Nanobody design rounds against the lipoprotein carrier LolA

Target, outer membrane lipoprotein carrier protein LolA from Pseudomonadota: MKNLFKISCALIFSLVAFNSNTHATPSQKTLKMLEDYLNKAHTLTADFEQIDNNGKLSHGKFYLSRPGKLRLQYTDPNPLLIVADGEFLIHHDPSTKEITTMAISETPAEFILRHTINFKEDIKVIKFQEEQNFYKVTLAKTATAEAGTLMLKFSKAPLQLIQWIVIDAQGLDTTVNLTNLKTNAILNEKLFIFKEVSNF
Starting binder, a 119-residue nanobody (VHH): QVKLQESGGGLVQPGESLTLSCAVSVRLDFMDYAGWYRQAPGKQREMVASISDDGSTKYLDSVKGRFTVSRDNTKNTVKLQMNSLKPEDTAIYYCNAVRDFFDNSKDYWGQGTQVTVSS

Structure prediction before any mutation:
Amino acid sequence: MKNLFKISCALIFSLVAFNSNTHATPSQKTLKMLEDYLNKAHTLTADFEQIDNNGKLSHGKFYLSRPGKLRLQYTDPNPLLIVADGEFLIHHDPSTKEITTMAISETPAEFILRHTINFKEDIKVIKFQEEQNFYKVTLAKTATAEAGTLMLKFSKAPLQLIQWIVIDAQGLDTTVNLTNLKTNAILNEKLFIFKEVSNF
Amino acid sequence: QVKLQESGGGLVQPGESLTLSCAVSVRLDFMDYAGWYRQAPGKQREMVASISDDGSTKYLDSVKGRFTVSRDNTKNTVKLQMNSLKPEDTAIYYCNAVRDFFDNSKDYWGQGTQVTVSS
């Protein structure tokens, strides 16, 4: 018992000697930089392409105004609309005429719509990957890790959000690639108001 | 749907070169890996070359120094430059692309293109 403890102490002493000059790891510094990037982007606009779990392609425009406001406007052939109005996320499928409404707090989109983004409170970083040209951060909620995951991919030069992947509670994946991303443009607030249009 | 279409196969003499090309129907930056596999008659399919989204490459040992894989995200193509071809390189060559997730992955395959190096 004491001999095994002494061996462990010797290994710890050696590691402590190497670690006596250590500070925040490169991944911790990079995560802070990514947090700061997201928090400085009060608005975002982009073009997007999407592949769903079945490999179906979709295209559209993405708009975000933190806190709480988002628009995903899909284009032909099926012009889906997703709007977060500050309180609710509304999904409108014009082809079926279905409208679904959820509290933003109950959606995966809630993370990116927060007033202040951090990777520590109710969010767990379950994987961080640095590649030559990219950072990849995989996130889950600490209390409901089975509820799904969000992966964010960033380019390094320039630092820019370029992709997200959502895996929902059923394990269905959705991948969104962003292009022509702009931050902090002035946006028309009407983008974030859902209006059900009467059909003739 | 994600579709992969190979081209550039054919019949060549030993020591000659071929370029295989694979057109991908979606932006290639959806794919974490892309590359080439081959299958000769009566043999198992084997990885020949792969290239990641960050440009890192892997090669089958028997083709290192002779084959070069590349990806062009502007043209949504994956290419295999095959130099110094040998009769043992004769096979059907398949384009492959992979979307990799935290807990799974999805593979996409082309229909294949025949490469024949005369003996």
């Amino acid at each position: 018992m004491k001999n095994l403890f002494k061996i462990s102490c010797a290994l710890i002493f050696s590691l402590v000697a190497f670690n006596s000059n250590t500070h925040a790891t490169p991944s911790q510094k990079t995560l802070k930089m990514l947090e700061d990037y997201l928090n400085k982007a009060h608005t975002l606009t982009a073009d997007f392409e999407q592949i769903d779990n079945n490999g179906k392609l979709s295209h559209g425009k993405f708009y975000l105004s933190r806190p709480g406001k988002l628009r995903l406007q899909y284009t032909d052939p099926n012009p889906l609309l997703i709007v977060a109005d500050g309180e609710f996320l509304i999904h409108h499928d014009p082809s079926t005429k279905e409208i679904t409404t959820m509290a933003i707090s109950e959606t995966p989109a809630e993370f990116i719509l927060r007033h202040t983004i951090n990777f520590k409170e109710d969010i767990k970083v379950i994987k961080f990957q640095e590649e030559q040209n990219f950072y990849k951060v995989t996130l889950a909620k600490t209390a409901t890790a089975e509820a799904g995951t969000l992966m964010l991919k960033f380019s390094k030069a320039p630092l820019q959000l370029i992709q997200w992947i959502v895996i929902d509670a059923q394990g269905l994946d959705t991948t969104v690639n962003l292009t022509n991303l702009k931050t902090n443009a002035i946006l028309n607030e009407k983008l974030f108001i859902f209006k059900e249009v009467s059909n003739f | 749907q994600v579709k992969l279409q190979e081209s550039g196969g054919g019949l060549v003499q030993p020591g000659e070169s071929l370029t295989l090309s694979c057109a991908v129907s979606v932006r290639l930056d959806f794919m974490d890996y892309a590359g080439w596999y081959r299958q000769a008659p009566g043999k198992q399919r084997e990885m020949v070359a792969s290239i990641s989204d960050d440009g890192s490459t892997k090669y089958l040992d028997s083709v290192k120094g002779r084959f070069t894989v590349s990806r062009d995200n502007t043209k949504n193509t994956v290419k295999l430059q095959m130099n110094s071809l040998k009769p043992e390189d004769t096979a059907i060559y398949y384009c492959n692309a992979v979307r990799d997730f935290f807990d799974n992955s999805k593979d996409y395959w082309g229909q294949g293109t025949q490469v024949t190096v005369s003996s």

LolA ferries lipoproteins across the periplasm to the outer membrane. Every structure described here is a computed model, and whether a mutation helped, hurt or made no difference was also judged by computation, not measured at the bench. Binder residues are numbered sequentially along the chain, not by an antibody scheme. "The parent" is the running best design, and each round mutated the parent of the moment.

The site on LolA is mostly β-strand, with a few loops at its edge. It mixes greasy side chains (target I51, L57, I126, I165, I167) with charged ones: acidic E49, E131 and D173, and basic K127, K136 and K153. In the starting model, all three binder loops reached it. From CDR1, F30 lay across target E49, Q50, I51, T175 and N177, V26 touched I51 and L57, R27 formed a salt bridge with E49, D29 hydrogen-bonded to N177, and D32 paired with K136. From CDR2, D53 formed salt bridges with K136 and K153, while D54 sat against E131 and Q132, with E131 an uncomfortable like charge. From CDR3, R99 and K106 both paired with D173, F101 packed on I165 and D173, and F102 covered I126, K127 and T138.

Round 1. The mutation was N104Y, in CDR3, and the model rated it more likely to bind than the parent, so it was carried forward. Binder N104 had made no steady contact with the target. Y104 packed against target I167 and D173 and hydrogen-bonded to D173. The likely reason is size and character: tyrosine is larger than asparagine and brings both an aromatic ring and a polar hydroxyl to a spot where a greasy and an acidic residue lie together.

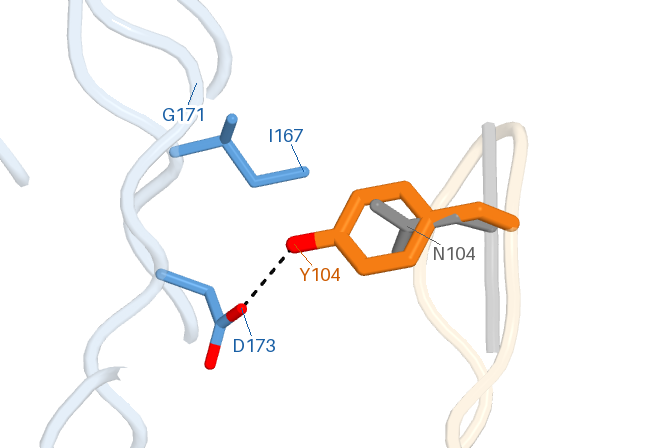
Close-up of N104Y, with the old side chain in gray, the new one in orange and target residues I167, G171 and D173 in blue. Only one of the repeated predictions is pictured each time, with dashes for its possible hydrogen bonds; the discussion ignores those that don't recur across predictions.

Round 2. D100K+F101Y+F102Y changed three neighbors in CDR3, and predicted affinity fell sharply; the parent stayed. Before, D100 only grazed target I165, F101 packed on I165, I167 and D173, and F102 on I126, K127 and T138. The model could not place the triple variant reliably, so there are no new contacts to interpret. K100 reversed a charge while the other two mutations added hydroxyls to greasy rings, and this round cannot say which did the harm.

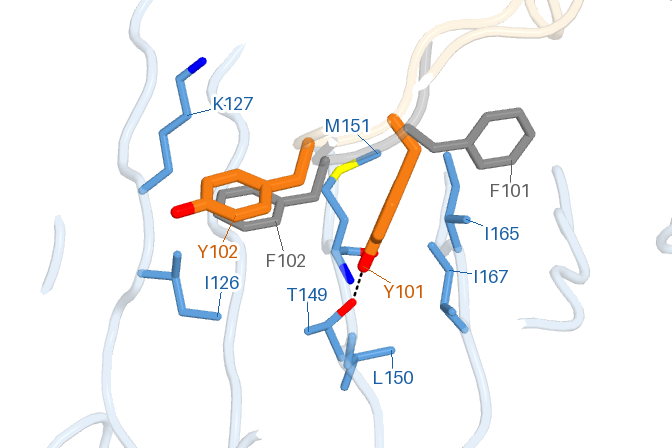
Close-up of F101Y and F102Y near target residues I126, K127, I165 and I167.

Round 3. K106R, near the end of CDR3, underperformed the parent in silico and was dropped. The lysine side chain had hydrogen-bonded to both the side chain and the backbone of target N53 while forming a salt bridge with D173. R106 kept the salt bridge but only packed against N53. Both residues are positively charged, so charge alone was evidently not enough; the lost hydrogen bonds probably account for the drop.

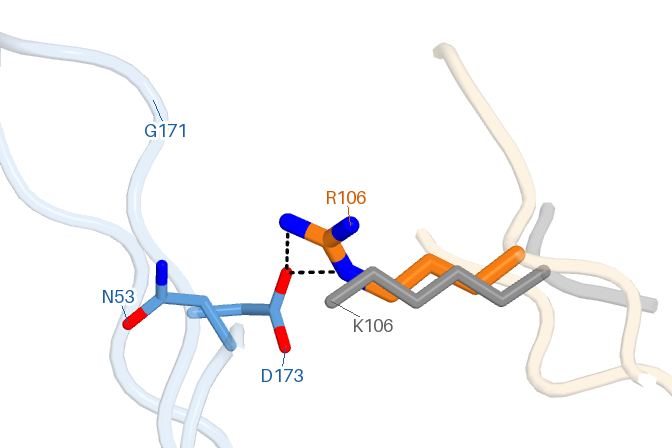
Close-up of K106R beside target residues N53, G171 and D173.

Round 4. D100E+F102Y was predicted to be advantageous, and both mutations entered the parent. E100 did no more than D100 had, just grazing target I165. Y102 packed on the same three residues as F102 had: I126, K127 and T138. The contacts therefore don't explain the gain, and the pair was not split. The round does show that a tyrosine at 102 can be accommodated, which makes F102Y on its own a less likely culprit for round 2.

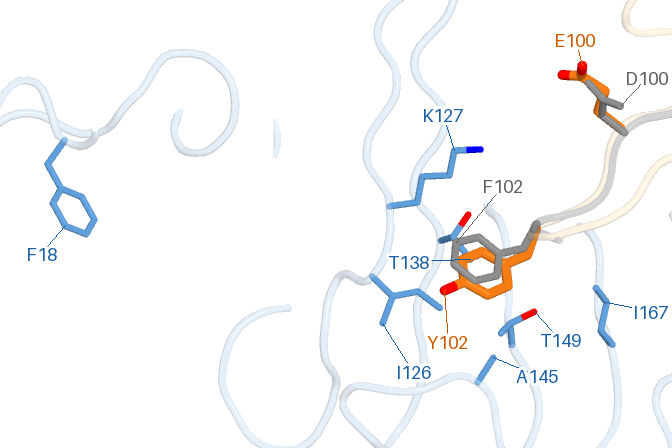
Close-up of D100E and F102Y, with target residues I126, K127, T138 and I167 among those drawn.

Round 5. A34L+S105T+D107E came out as more likely to bind, by the model, and all three were kept. None of these positions touched the target steadily before or after. The one recorded change at the interface was a loss, the salt bridge between binder R99 and target D173. Any benefit must be indirect, perhaps through how the binder holds its own loops, but the contacts cannot show that or say which of the three mattered.

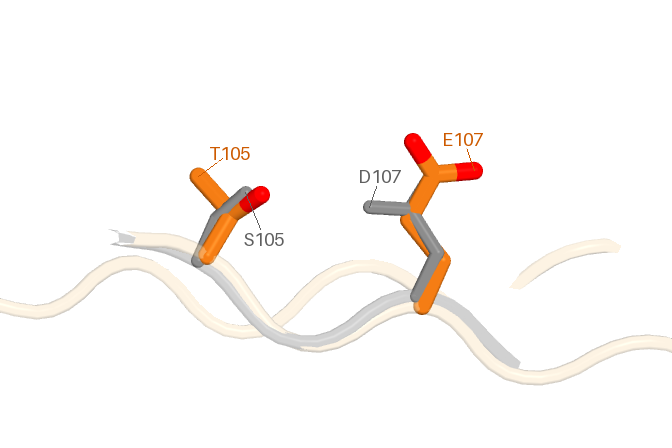
Close-up of S105T and D107E, with no target residue close enough to be drawn.

Round 6. With D29I+F101Y, binding was predicted to diminish greatly, and the parent was retained. D29 had hydrogen-bonded to target N177; I29, which has no polar side-chain group, merely packed on it. Y101 kept the contacts of F101 with I165 and D173 and even added a hydrogen bond to D173. On paper that is a modest trade, so the contacts do not account for so large a fall, and the two mutations were not separated.

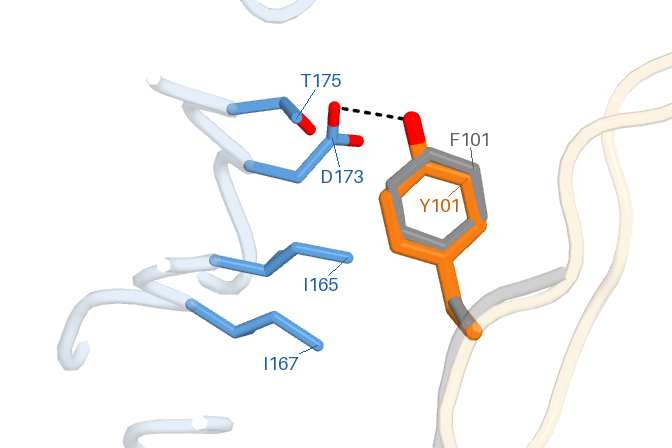
Close-up of F101Y with target residues I165, I167, D173 and T175.

Round 7. F30T+D53Y, spanning CDR1 and CDR2, was predicted to be severely damaging and went no further. F30 had spread over target E49, Q50, I51, T175 and N177, whereas T30 held nothing steadily. D53 had packed on F134 and bridged K136 and K153; Y53 lost all of that. The binder also shifted in the model, giving up the R27 salt bridge with E49. The natural inference is that a broad aromatic contact and a negative charge facing two lysines were both lost, though their shares are unknown.

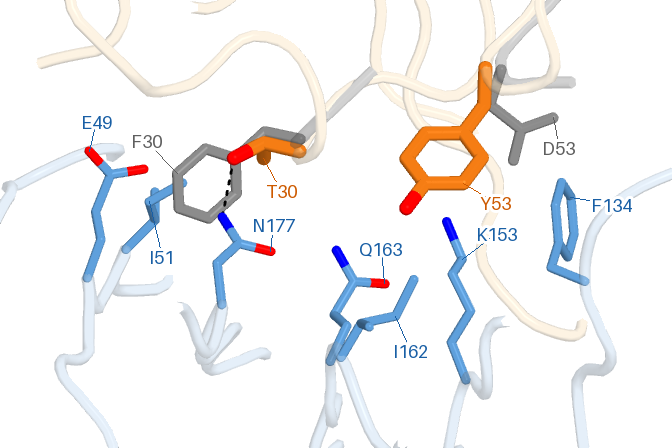
Close-up of F30T and D53Y, with target residues E49, I51, F134, K153 and N177 among those drawn.

Round 8. F101Y+K106Y made the design far less likely to bind, by the model, and was rejected. F101 had packed on target I165 and D173, while K106 had formed a salt bridge with D173 and hydrogen-bonded to the backbone of N53. No reliable placement came back for the variant. Tyrosine cannot supply lysine's positive charge to D173, which may be part of the problem, but F101Y was present as well.

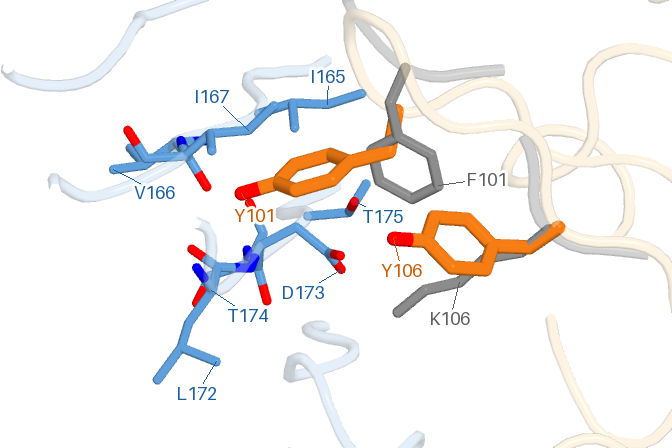
Close-up of F101Y and K106Y laid onto the parent's pose, near target residues I165, I167 and D173.

Round 9. S56R, in CDR2, was predicted to be tolerated, with no real change either way, so the parent stood. S56 had no steady contact with the target. R56 made only a glancing approach to target E131 and Q132. Its positive charge suits acidic E131 in principle, but so loose a contact probably adds little.

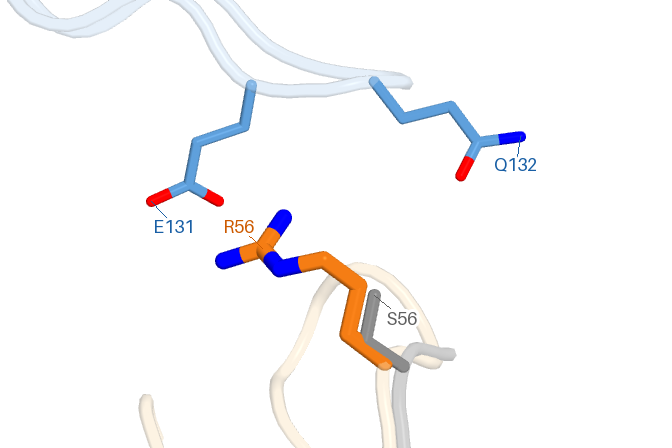
Close-up of S56R near target residues E131 and Q132.

Round 10. F30Q, a single mutation in CDR1, caused a steep drop in predicted affinity, and F30 was kept. In the parent, the phenylalanine covered target E49, Q50, I51, T175 and N177. The variant could not be placed with any assurance, so its own contacts are unknown. Glutamine is polar and has no ring, which probably makes it a poor replacement for a broad, greasy contact.

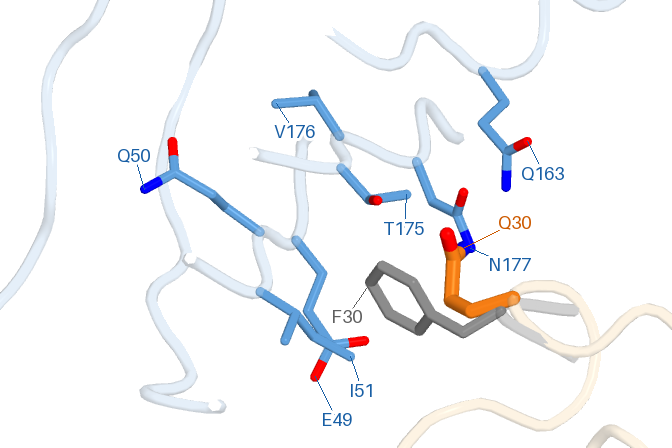
Close-up of F30Q laid onto the parent's pose, with target residues E49, Q50, I51, T175 and N177 among those drawn.

Round 11. D29N+D32E+F101G underperformed in silico, and none of the three was adopted. N29 kept the hydrogen bond to target N177 and added one from its backbone to Q163. E32 preserved the salt bridge with K136. G101, however, lost the packing on I165 and D173, as expected of a residue with no side chain. That makes F101G the likeliest cause, although the round does not isolate it, and other contacts moved too: R99 regained its salt bridge with D173 while Y104 lost its hydrogen bond there.

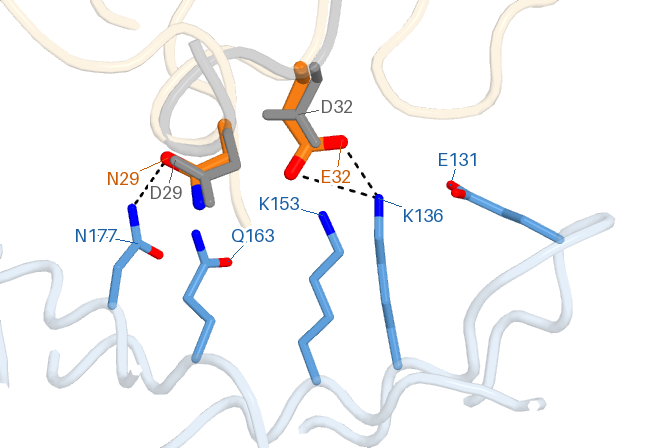
Close-up of D29N and D32E with target residues K136, K153, Q163 and N177 among those drawn.

Round 12. D29E+D54N+R99N left predicted binding about level with the parent, which was not replaced. The binder settled differently. E29 lost the hydrogen bond to target N177 and only brushed F134 and T179. N54 still packed on and hydrogen-bonded to Q132, without the like charge near E131, but gave up its contacts with N133 and F134. N99 swapped R99's contacts with I51 and T175 for hydrogen bonds to K153 and Q163. Gains and losses seem to have offset each other, so no single mutation can be judged.

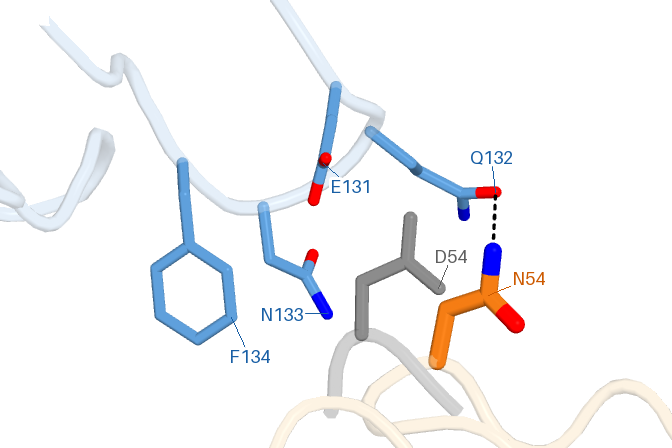
Close-up of D54N with target residues E131, Q132, N133 and F134.

Round 13. F30A, tested alone, was predicted to weaken binding severely, and the parent was unchanged. A30 only skimmed target I51, Q163 and N177, where F30 had packed on five residues. R27 also lost its salt bridge with E49, though its backbone gained a hydrogen bond to the same residue. Alanine is nonpolar like phenylalanine but much smaller, which suggests that size matters here as well as greasiness.

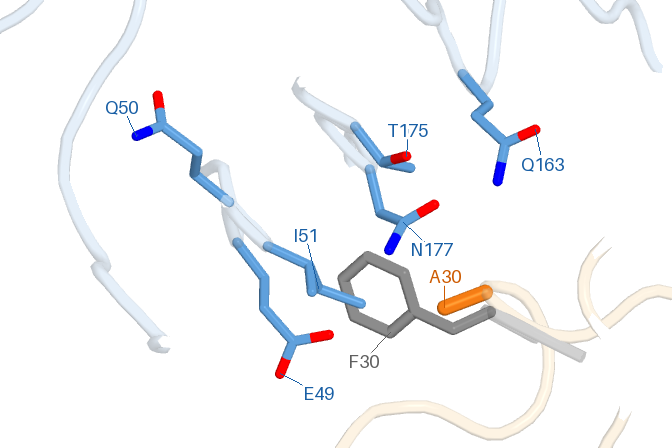
Close-up of F30A with target residues E49, Q50, I51, Q163, T175 and N177.

Round 14. F30R+R99K+Y102L was far worse than the parent in the model's ranking and was discarded. The parent's F30 and R99 both packed on target I51, R99 also hydrogen-bonded to T175, and Y102 covered I126, K127 and T138. The new complex had no dependable placement. Replacing the phenylalanine with a charged, non-aromatic side chain is a plausible cause, given rounds 10 and 13, but the other two mutations were never tested apart from it.

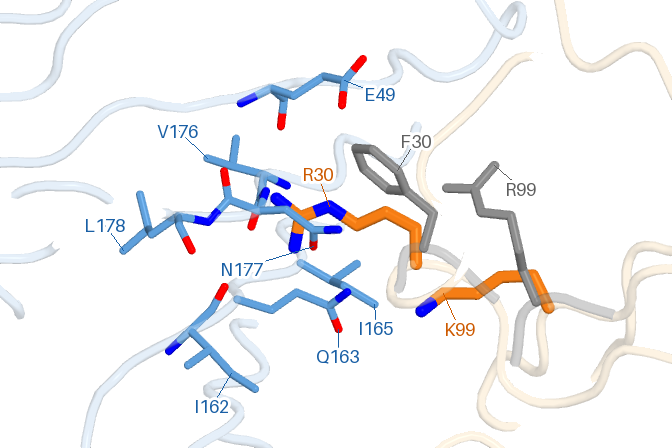
Close-up of F30R and R99K laid onto the parent's pose, with target residues E49, Q163, I165 and N177 among those drawn.

Round 15. Y104R matched the parent in predicted binding, and Y104 was retained. The tyrosine had packed on target I167 and D173 and hydrogen-bonded to D173. R104 instead formed a salt bridge with D173 and hydrogen-bonded to the backbone of G171. A positive charge beside an acidic residue probably made up for the lost aromatic packing.

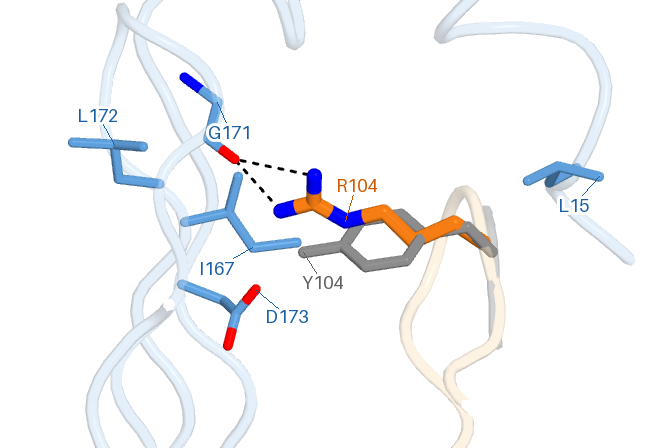
Close-up of Y104R with target residues I167, G171 and D173 among those drawn.

Round 16. V26I, in CDR1, was predicted to be neutral and was not carried forward. V26 had packed on target I51 and L57; I26 kept only L57. The two side chains are both greasy and differ little in size, which fits the lack of any clear effect.

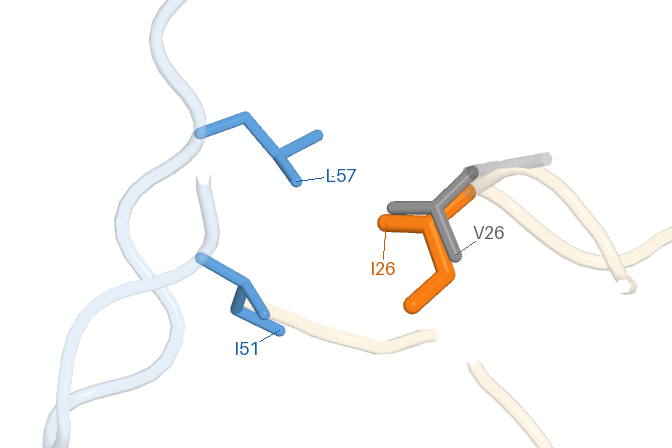
Close-up of V26I with target residues I51 and L57.

The best design was therefore the parent that emerged from round 5, carrying A34L, D100E, F102Y, N104Y, S105T and D107E. It was predicted to be far more likely to bind than the starting design.

Final binder: QVKLQESGGGLVQPGESLTLSCAVSVRLDFMDYLGWYRQAPGKQREMVASISDDGSTKYLDSVKGRFTVSRDNTKNTVKLQMNSLKPEDTAIYYCNAVREFYDYTKEYWGQGTQVTVSS

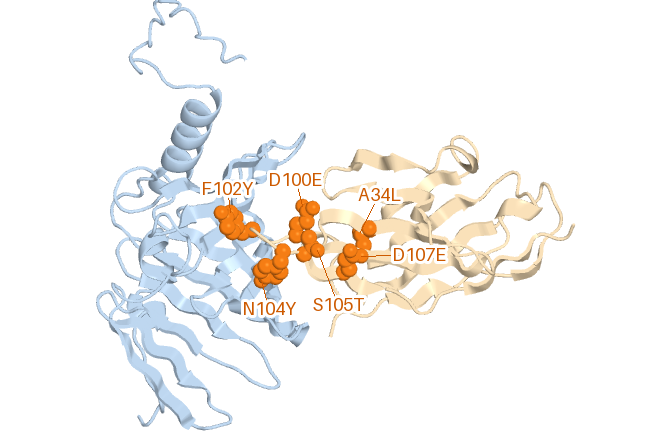
The whole final complex, with the target in pale blue, the binder in pale orange and the side chains that differ from the start as orange spheres.

What this site wants from a binder

The predictions favor a large aromatic residue at binder position 30, lying across target E49, I51, T175 and N177. This is the firmest lesson: alanine and glutamine each failed badly alone, and threonine and arginine failed in combinations. At 106 they favor lysine, which reaches both N53 and D173; arginine alone was worse, and tyrosine failed alongside F101Y.

Position 104 should reach D173. Tyrosine beat asparagine, and arginine did as well as tyrosine. At 102 an aromatic ring over I126, K127 and T138 looks suitable, with tyrosine accepted in a winning pair. Phenylalanine at 101 is best left alone: every design that replaced it, with tyrosine or glycine, lost ground, though always in company with other mutations.

Acidic residues at 32 and 53 suit the target's lysines. Glutamate at 32 kept its salt bridge, while losing the acid at 53 coincided with a large drop that F30T may largely explain. Positions 29, 54 and 99 remain open, since their changes were never tested singly. Position 26 accepts valine or isoleucine, and 56 gains nothing clear from arginine.

Above all, the predictions warn against trading the ring at 30 for something small or polar, and against assuming that a matching charge can replace a well-placed hydrogen bond.